The target is a DUF6082 family protein from Streptomyces: MSANPDLAKLWTPEDMDVEEYRQLLNANQLICTLSLRDRLGLVRDGQLPFFASVVMNSDVCRRYWARFGELRAQEAEGDERAEHFTDALNRAAHAHSHEPSDAA

The starting antibody Fv, numbered sequentially along each chain, is: VH: QVQLQESGPGLVKPSETLSLTCTVSGGSIKDYDWSWIRQPPGKGLEWIGYIDSYGNTKYNPSLKSRVTISVDTAKNQFSLNLNSVTAADTAVYYCARGDWQRIRGFLYSAGIGVWGQGTPVTVSS VL: DIVMTQSPLSLPVTPGEPASMSCRSSQSLLRFNGRSYLDWYLQKPGQSPQLLIYLASNRASGVSDRFSGSGSGTNFTLKISRVEAEDVGVYYCMQDAYSPYTFGPGTKVDIK

Modelled complex:
């Protein structure tokens, strides 16, 4: 992410401030890292729900998932492991997201 | 096909604790939110609370100091305890499961899709 | 707490005719994902509630396509395209966007 605020506006989606965009990129990296560890077999069967819950305890990660979770789920179609992963994150996001701070 | 069955006493004395158990059959208790809902005679529905698959609970603030919901995964059951009951707690009590539905690959929380038959509870001297 | 209101509270219907009822929330039920967390339930006489519609407009599994839900934010409508005698009961809307979950007071549907 660029440190120059004018240049950063060229890379951010419309209607999103630069700091929110930077936070969402960090959430993406965290979730992609967990996804890779899961696909490589480094996450034991009972651990995925726990790690998903830790990730989705973050407000930023829940905002990421609300914006990009459907796209990730569409990309996962037909891949059982990826579907299992996205389902676990989705359940965790739901479990953490019944407060006014999660409003549109 | 998952089925839910409430069990417990139908009559409870004022100031005592109402204890109900919901037995889940035909499916696992894991990965779902498990709710209690009640309906006073001739009145509408009131959500009491739920327990999620992580053991976290959410309670209606009107009942929060008196209510406890717990799960026993070994018995495939979840339970309701409501302390210090009064006549106002007379109702039919339902246990229920929050559902998931897949829409275009994405798994959405999709309302309360499975309900028990309901068990009437009367609070009376 | 989000207050849910429904109108009408009593809805006499004639079999074969369409019916419509509304639900309003005191706050927006729209979440970040673009979905409104508003559900519709039918409680037939002597029975447990059953889910009809979730996320404002999606029919639950096994629910007749005569039922349709619409609306977003704070205003929602349930329509029955052709009423049947088995549709008699009390229709509740419920929000599950925020804790505590809250139900509307119900619309009682009866045959004229």
């Amino acid at each position: 992410m660029s440190a120059n605020p004018d240049l950063a506006k060229l890379w951010t989606p419309e209607d999103m401030d630069v700091e929110e965009y930077r936070q969402l990129l960090n959430a993406n990296q965290l979730i992609c890292t967990l996804s890779l560890r899961d696909r490589l077999g480094l996450v034991r069967d009972g651990q995925l729900p726990f790690f998903a819950s830790v990730v989705m305890n973050s407000d930023v990660c829940r905002r990421y998932w609300a914006r990009f979770g459907e796209l990730r789920a569409q990309e996962a179609e037909g891949d059982e492991r990826a579907e299992h992963f996205t389902d676990a994150l989705n359940r965790a996001a739901h479990a953490h997201s019944h407060e006014p701070s999660d409003a549109a | 096909q998952v089925q839910l069955q409430e069990s417990g006493p139908g009559l409870v004395k004022p100031s005592e604790t109402l204890s109900l158990t919901c037995t889940v059959s035909g499916g696992s208790i894991k990965d779902y939110d498990w709710s209690w809902i009640r309906q006073p005679p001739g009145k509408g529905l009131e959500w009491i609370g739920y327990i999620d698959s992580y053991g976290n609970t959410k309670y209606n603030p009107s009942l929060k100091s008196r209510v406890t919901i717990s799960v026993d995964t070994a018995k495939n059951q979840f339970s309701l305890n409501l302390n210090s009951v009064t006549a106002a707690d007379t109702a039919v009590y339902y246990c229920a499961r929050g559902d998931w539905q897949r829409i275009r690959g994405f798994l959405y929380s999709a309302g309360i899709g499975v309900w028990g038959q309901g068990t009437p509870v009367t609070v009376s001297s | 707490d989000i207050v849910m209101t429904q109108s009408p509270l009593s809805l006499p219907v004639t079999p074969g005719e369409p019916a419509s009822m509304s639900c309003r929330s005191s706050q927006s039920l729209l979440r970040f994902n673009g979905r409104s967390y508003l559900d519709w339930y039918l409680q037939k006489p002597g029975q447990s509630p059953q889910l009809l519609i979730y996320l404002a407009s999606n029919r639950a599994s096994g629910v007749s396509d005569r039922f349709s839900g619409s609306g977003s934010g704070t205003n929602f409508t349930l329509k029955i395209s052709r009423v049947e005698a088995e549709d008699v009961g009390v229709y509740y809307c419920m929000q599950d966007a925020y804790s505590p979950y809250t139900f509307g007071p119900g619309t009682k549907v009866d045959i004229k």

All structures and effects on binding here are computed predictions, not measurements.

What happens with Y to W at position 98 of the light chain, in CDR-L3, where tyrosine rests against target E99 and A103? Predicted binding is essentially unchanged, and the starting design remains the current lead. The larger ring also reaches target H98 and D102, but CDR-L1 loses some hydrogen bonds to the target backbone, so gains and losses may cancel.

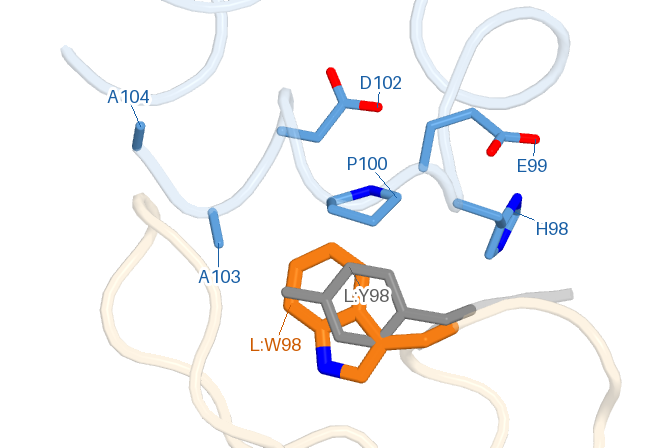
Light Y to W at position 98 near target H98, E99, D102 and A103, with the old side chain gray, the new one orange and target residues blue. In every panel, a dashed line is a polar contact in that particular model; the text counts only contacts that most of the models share.

In CDR-H3, heavy F106 lies across target W65, G69, E70, A73 and N90, so what does F to A at position 106 do? The mutant is a better predicted binder and becomes the current lead. Alanine touches only target E70, while heavy R104 now settles against that glutamate too. Perhaps the bulky ring keeps the loop from seating well, despite its broad contact.

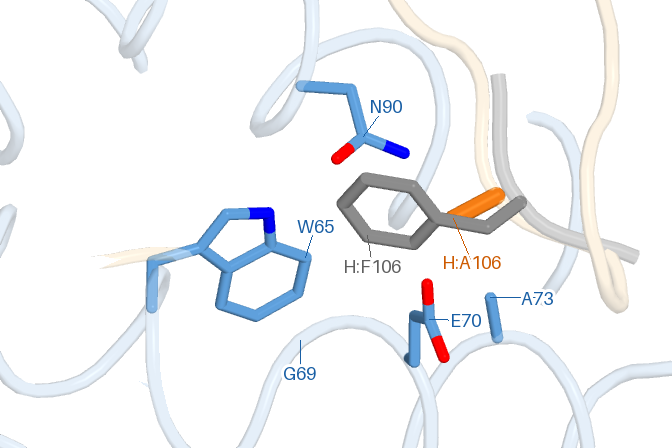
Heavy F to A at position 106, with target W65, G69, E70, A73 and N90.

With that alanine carried forward, how about K to Y at position 58 of the heavy chain, where the CDR-H2 lysine only grazes target H98 and E99? This mutation is expected to hurt. Tyrosine leans on target H98 and P100, but heavy D33, Y54 and R104 all lose contacts, suggesting that fitting the ring disturbs other parts of the interface.

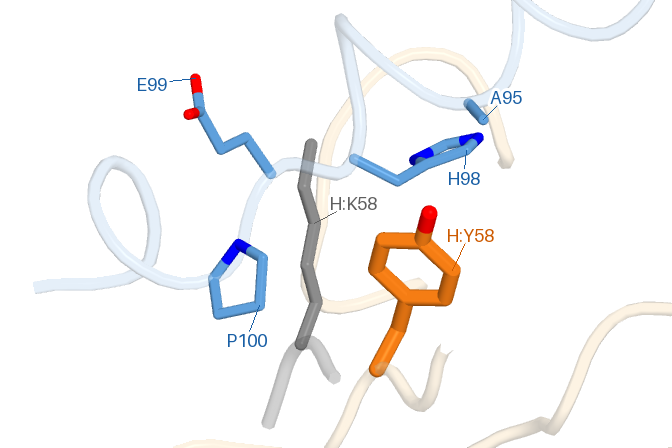
Heavy K to Y at position 58, beside target H98, E99 and P100.

Heavy Y108, in CDR-H3, presses against target E70 and hydrogen bonds to it. What follows from Y to H at position 108? Predicted binding is greatly reduced. Histidine keeps a hydrogen bond but loses the packing, and heavy R104 stops packing there as well. The glutamate seems to need close-fitting neighbors along with a polar partner.

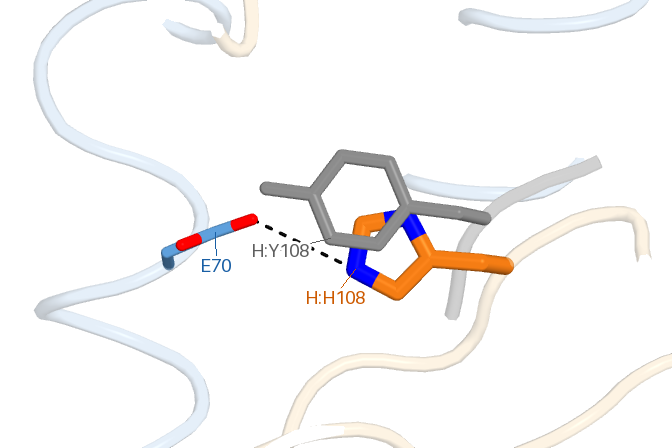
Heavy Y to H at position 108, next to target E70.

In the same loop, heavy W100 covers target R91 and H94, and heavy S109 touches that histidine. What if W to E at position 100 comes with S to N at position 109? The result is a much poorer predicted binder. Glutamate forms a salt bridge with target R91, and asparagine hydrogen bonds to target H94. These links may not replace a broad aromatic surface, though neither mutation is tested alone.

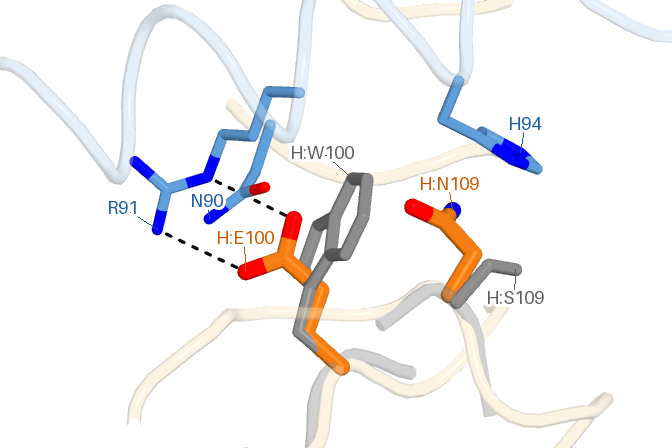
Heavy W to E at position 100 and S to N at position 109, with target N90, R91 and H94.

What about I to E at position 103 of the heavy chain, a CDR-H3 residue that merely brushes target E70? It is predicted to be very harmful. The glutamate finds no lasting partner, and heavy D31, D33 and Y54 lose contacts. Repulsion from target E70 or an altered loop shape could be responsible, but the local contacts do not settle it.

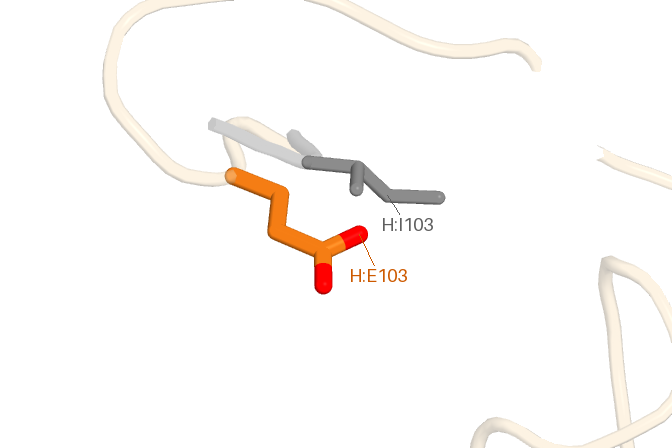
Heavy I to E at position 103, with no target residue near enough to draw.

Heavy D33 in CDR-H1 hydrogen bonds to target H94, and light R35 in CDR-L1 forms a salt bridge with target E70. How does the design respond to heavy D to E at position 33 plus light R to Y at position 35? Predicted binding is about the same, and the current lead stays. Both new side chains only skim their partners, which suggests that neither original bond is essential.

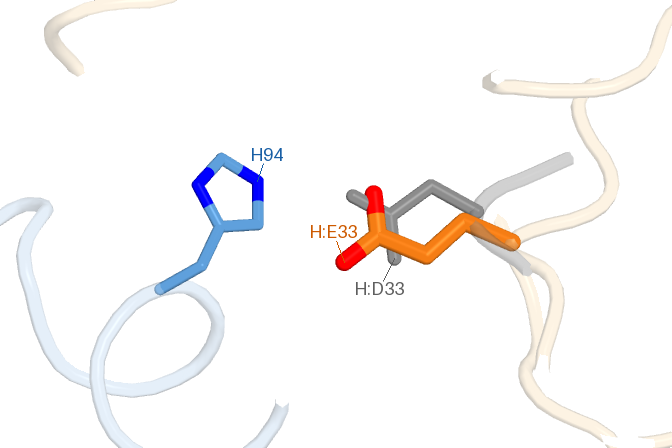
Heavy D to E at position 33, near target H94.

Heavy L107 in CDR-H3 sits against target D87 and N90, while light F32 in CDR-L1 contacts target R63, A66, D102 and A103. What comes of heavy L to F at position 107 with light F to G at position 32? This design is predicted to bind far worse. The new phenylalanine adds target R91, but glycine retains only a faint touch on target A66 and loses a backbone hydrogen bond to target D102. Removing the light-chain ring is a plausible cause, although the round cannot separate the two mutations.

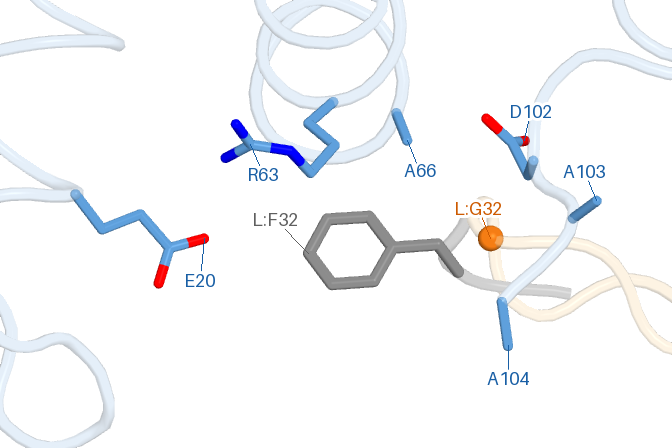
Light F to G at position 32, with target R63, A66, D102 and A103.

And if that leucine beside target D87 and N90 changes alone, with heavy L to S at position 107? Predicted binding is sharply reduced. Serine hydrogen bonds to both residues, yet heavy D31, D33 and Y54 lose contacts. Leucine's nonpolar bulk probably helps seat the loop, even against polar neighbors.

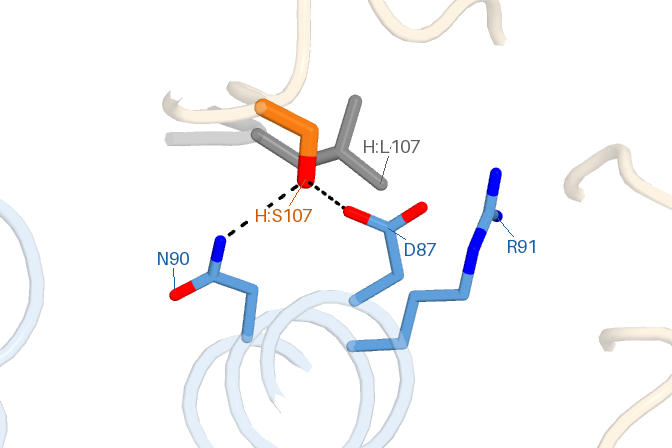
Heavy L to S at position 107, with target D87, N90 and R91.

What of heavy L to E at position 107, at the same patch, paired with heavy D to S at position 52, where the CDR-H2 aspartate scarcely reaches target A95? The pair is expected to hurt badly. Serine has no stable contact, and glutamate bridges to target R91 while sitting close to the negative charge of target D87. That repulsion and the loss of leucine may outweigh the bridge, though the serine could contribute.

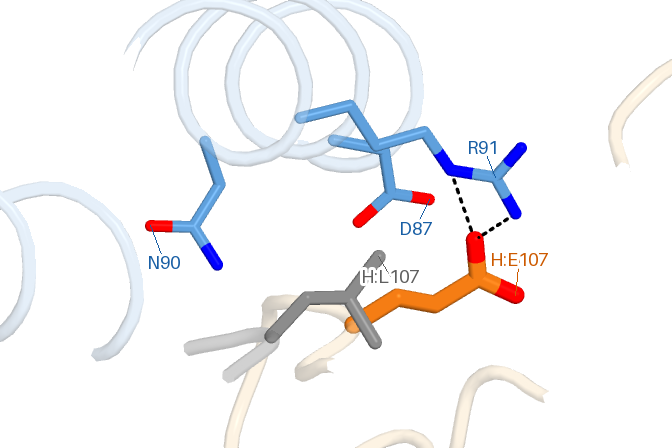
Heavy L to E at position 107, among target D87, N90 and R91.

In the current lead, heavy R104 of CDR-H3 lies along target E70 and forms a salt bridge with it. Where does R to P at position 104 take us? It gives a far poorer predicted binder. Proline only brushes target Q74 and E77, and the antibody shifts on the target. Both the missing charge and proline's constraint on the backbone could matter.

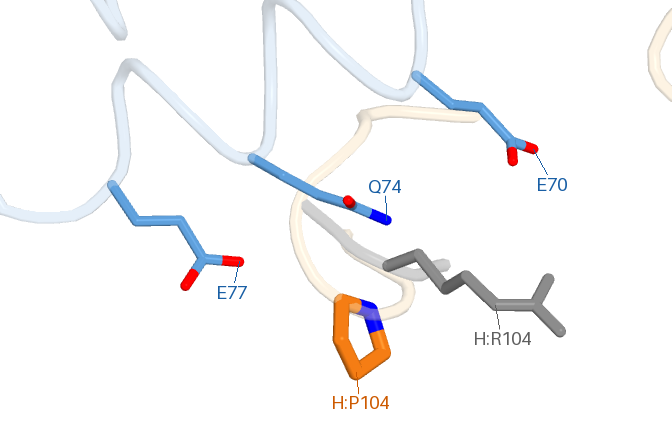
Heavy R to P at position 104, with target E70, Q74 and E77.

Nearby, heavy R102 pairs its charge with target D87. What happens when R to H at position 102 joins heavy Y to H at position 108, the tyrosine bonded to target E70? The combination is predicted to bind worse. Heavy H102 touches and hydrogen bonds to target D87, heavy H108 loses steady contact, and the binding position moves. Since the mutation at 108 is predicted to be harmful alone, the one at 102 need not be to blame.

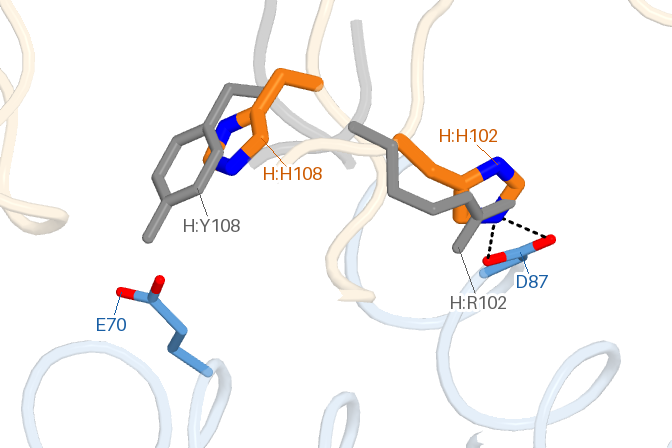
Heavy R to H at position 102 and Y to H at position 108, with target E70 and D87.

Over in CDR-H2, heavy Y54 rests on target P49, S53, A92 and A95. What is the effect of Y to F at position 54? It is predicted to be harmless, but brings no clear gain and is not kept. Phenylalanine preserves those contacts and adds target R91, so the hydroxyl appears dispensable on this largely nonpolar helical patch.

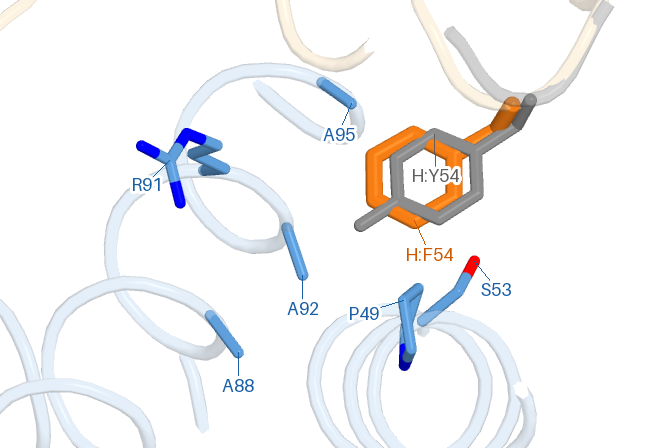
Heavy Y to F at position 54, with target P49, S53, R91, A92 and A95.

How do heavy L to Y at position 107 and Y to F at position 108 fare, replacing the leucine against target D87 and N90 and the tyrosine against target E70? Predicted binding is greatly reduced. The antibody cannot be placed reliably, so there are no new contacts to interpret. Crowding at 107 and the lost hydroxyl at 108 are only possibilities.

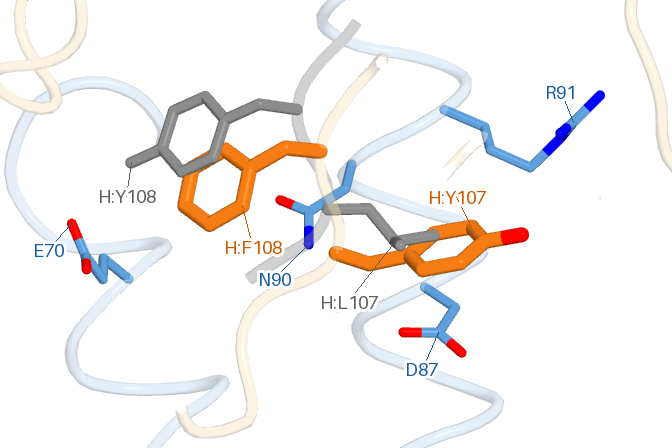
Heavy L to Y at position 107 and Y to F at position 108, with target E70, D87, N90 and R91.

Return to heavy Y54, on the patch around target P49, and heavy R104, paired with target E70. What do Y to G at position 54 and R to K at position 104 do together? They are predicted to be harmful. Glycine loses hold of the patch, while lysine still touches target E70 and makes a backbone hydrogen bond to target Q74, but forms no salt bridge. Either loss could explain the result.

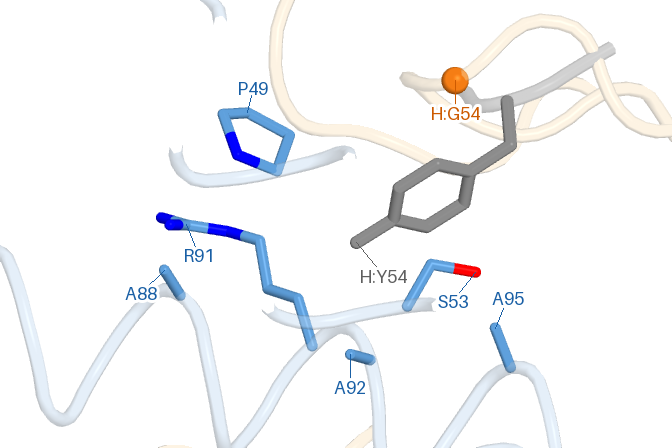
Heavy Y to G at position 54, with target P49, S53, A92 and A95.

Heavy S109 touches target H94, and light D96 in CDR-L3 hydrogen bonds through its backbone to target H98. What about heavy S to A at position 109 with light D to S at position 96? Predicted binding is improved, and both mutations enter the current lead. The contacts stay the same and do not explain the gain. A less polar neighbor for target H94 or the removal of a negative charge might help, but neither is isolated.

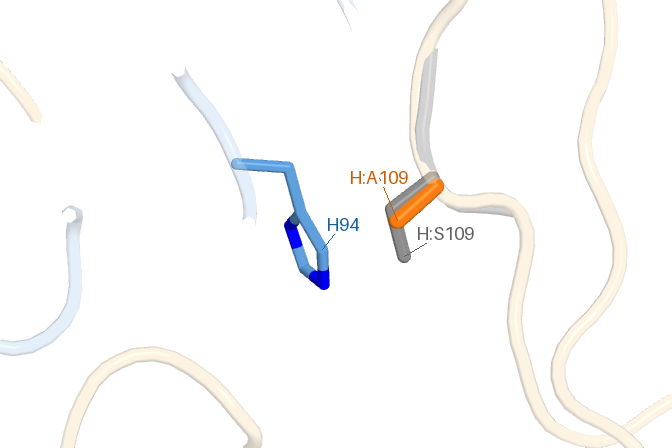
Heavy S to A at position 109, beside target H94.

On this background, what does light R to K at position 31 do, where the CDR-L1 arginine touches target S97 and D102 and hydrogen bonds to the serine's backbone? Predicted binding is about unchanged, so arginine stays. Lysine keeps the hydrogen bond and the contact with target D102, suggesting that either long, positive side chain serves.

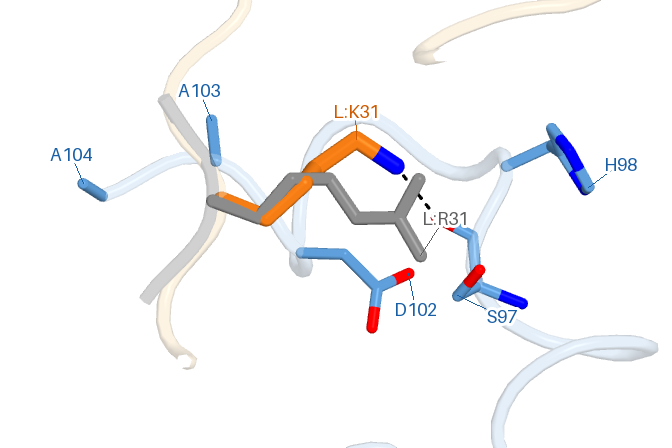
Light R to K at position 31, with target S97, H98 and D102.

The best design overall carries heavy F to A at position 106, heavy S to A at position 109 and light D to S at position 96. It is a far better predicted binder than the start, with moderate confidence in its modelled interface.

Its sequence is: VH: QVQLQESGPGLVKPSETLSLTCTVSGGSIKDYDWSWIRQPPGKGLEWIGYIDSYGNTKYNPSLKSRVTISVDTAKNQFSLNLNSVTAADTAVYYCARGDWQRIRGALYAAGIGVWGQGTPVTVSS VL: DIVMTQSPLSLPVTPGEPASMSCRSSQSLLRFNGRSYLDWYLQKPGQSPQLLIYLASNRASGVSDRFSGSGSGTNFTLKISRVEAEDVGVYYCMQSAYSPYTFGPGTKVDIK

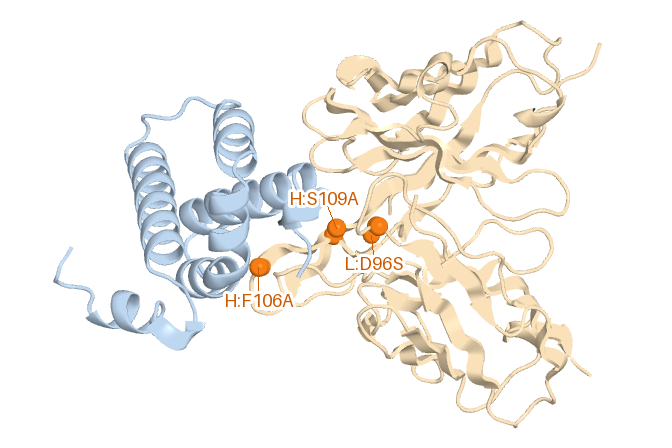
The whole final complex, with the target pale blue, the binder pale orange and side chains that differ from the start as orange spheres.

So what does this target want from a binder? The predictions favor a CDR-H3 fitted closely to its helices: a small alanine at heavy 106, arginine at heavy 104 and tyrosine at heavy 108 around target E70, leucine at heavy 107 against target D87 and N90, and isoleucine retained at heavy 103. On the weaker evidence of paired mutations, they also favor aromatic rings at heavy 54, heavy 100 and light 32, and alanine at heavy 109 together with serine at light 96. They tolerate similar side chains at heavy 54, light 31 and light 98.

The predictions argue against glutamate at heavy 103, proline at heavy 104, phenylalanine at heavy 106, histidine at heavy 108 and tyrosine at heavy 58. They also warn against trading leucine at heavy 107 for a polar side chain, even one that makes new hydrogen bonds.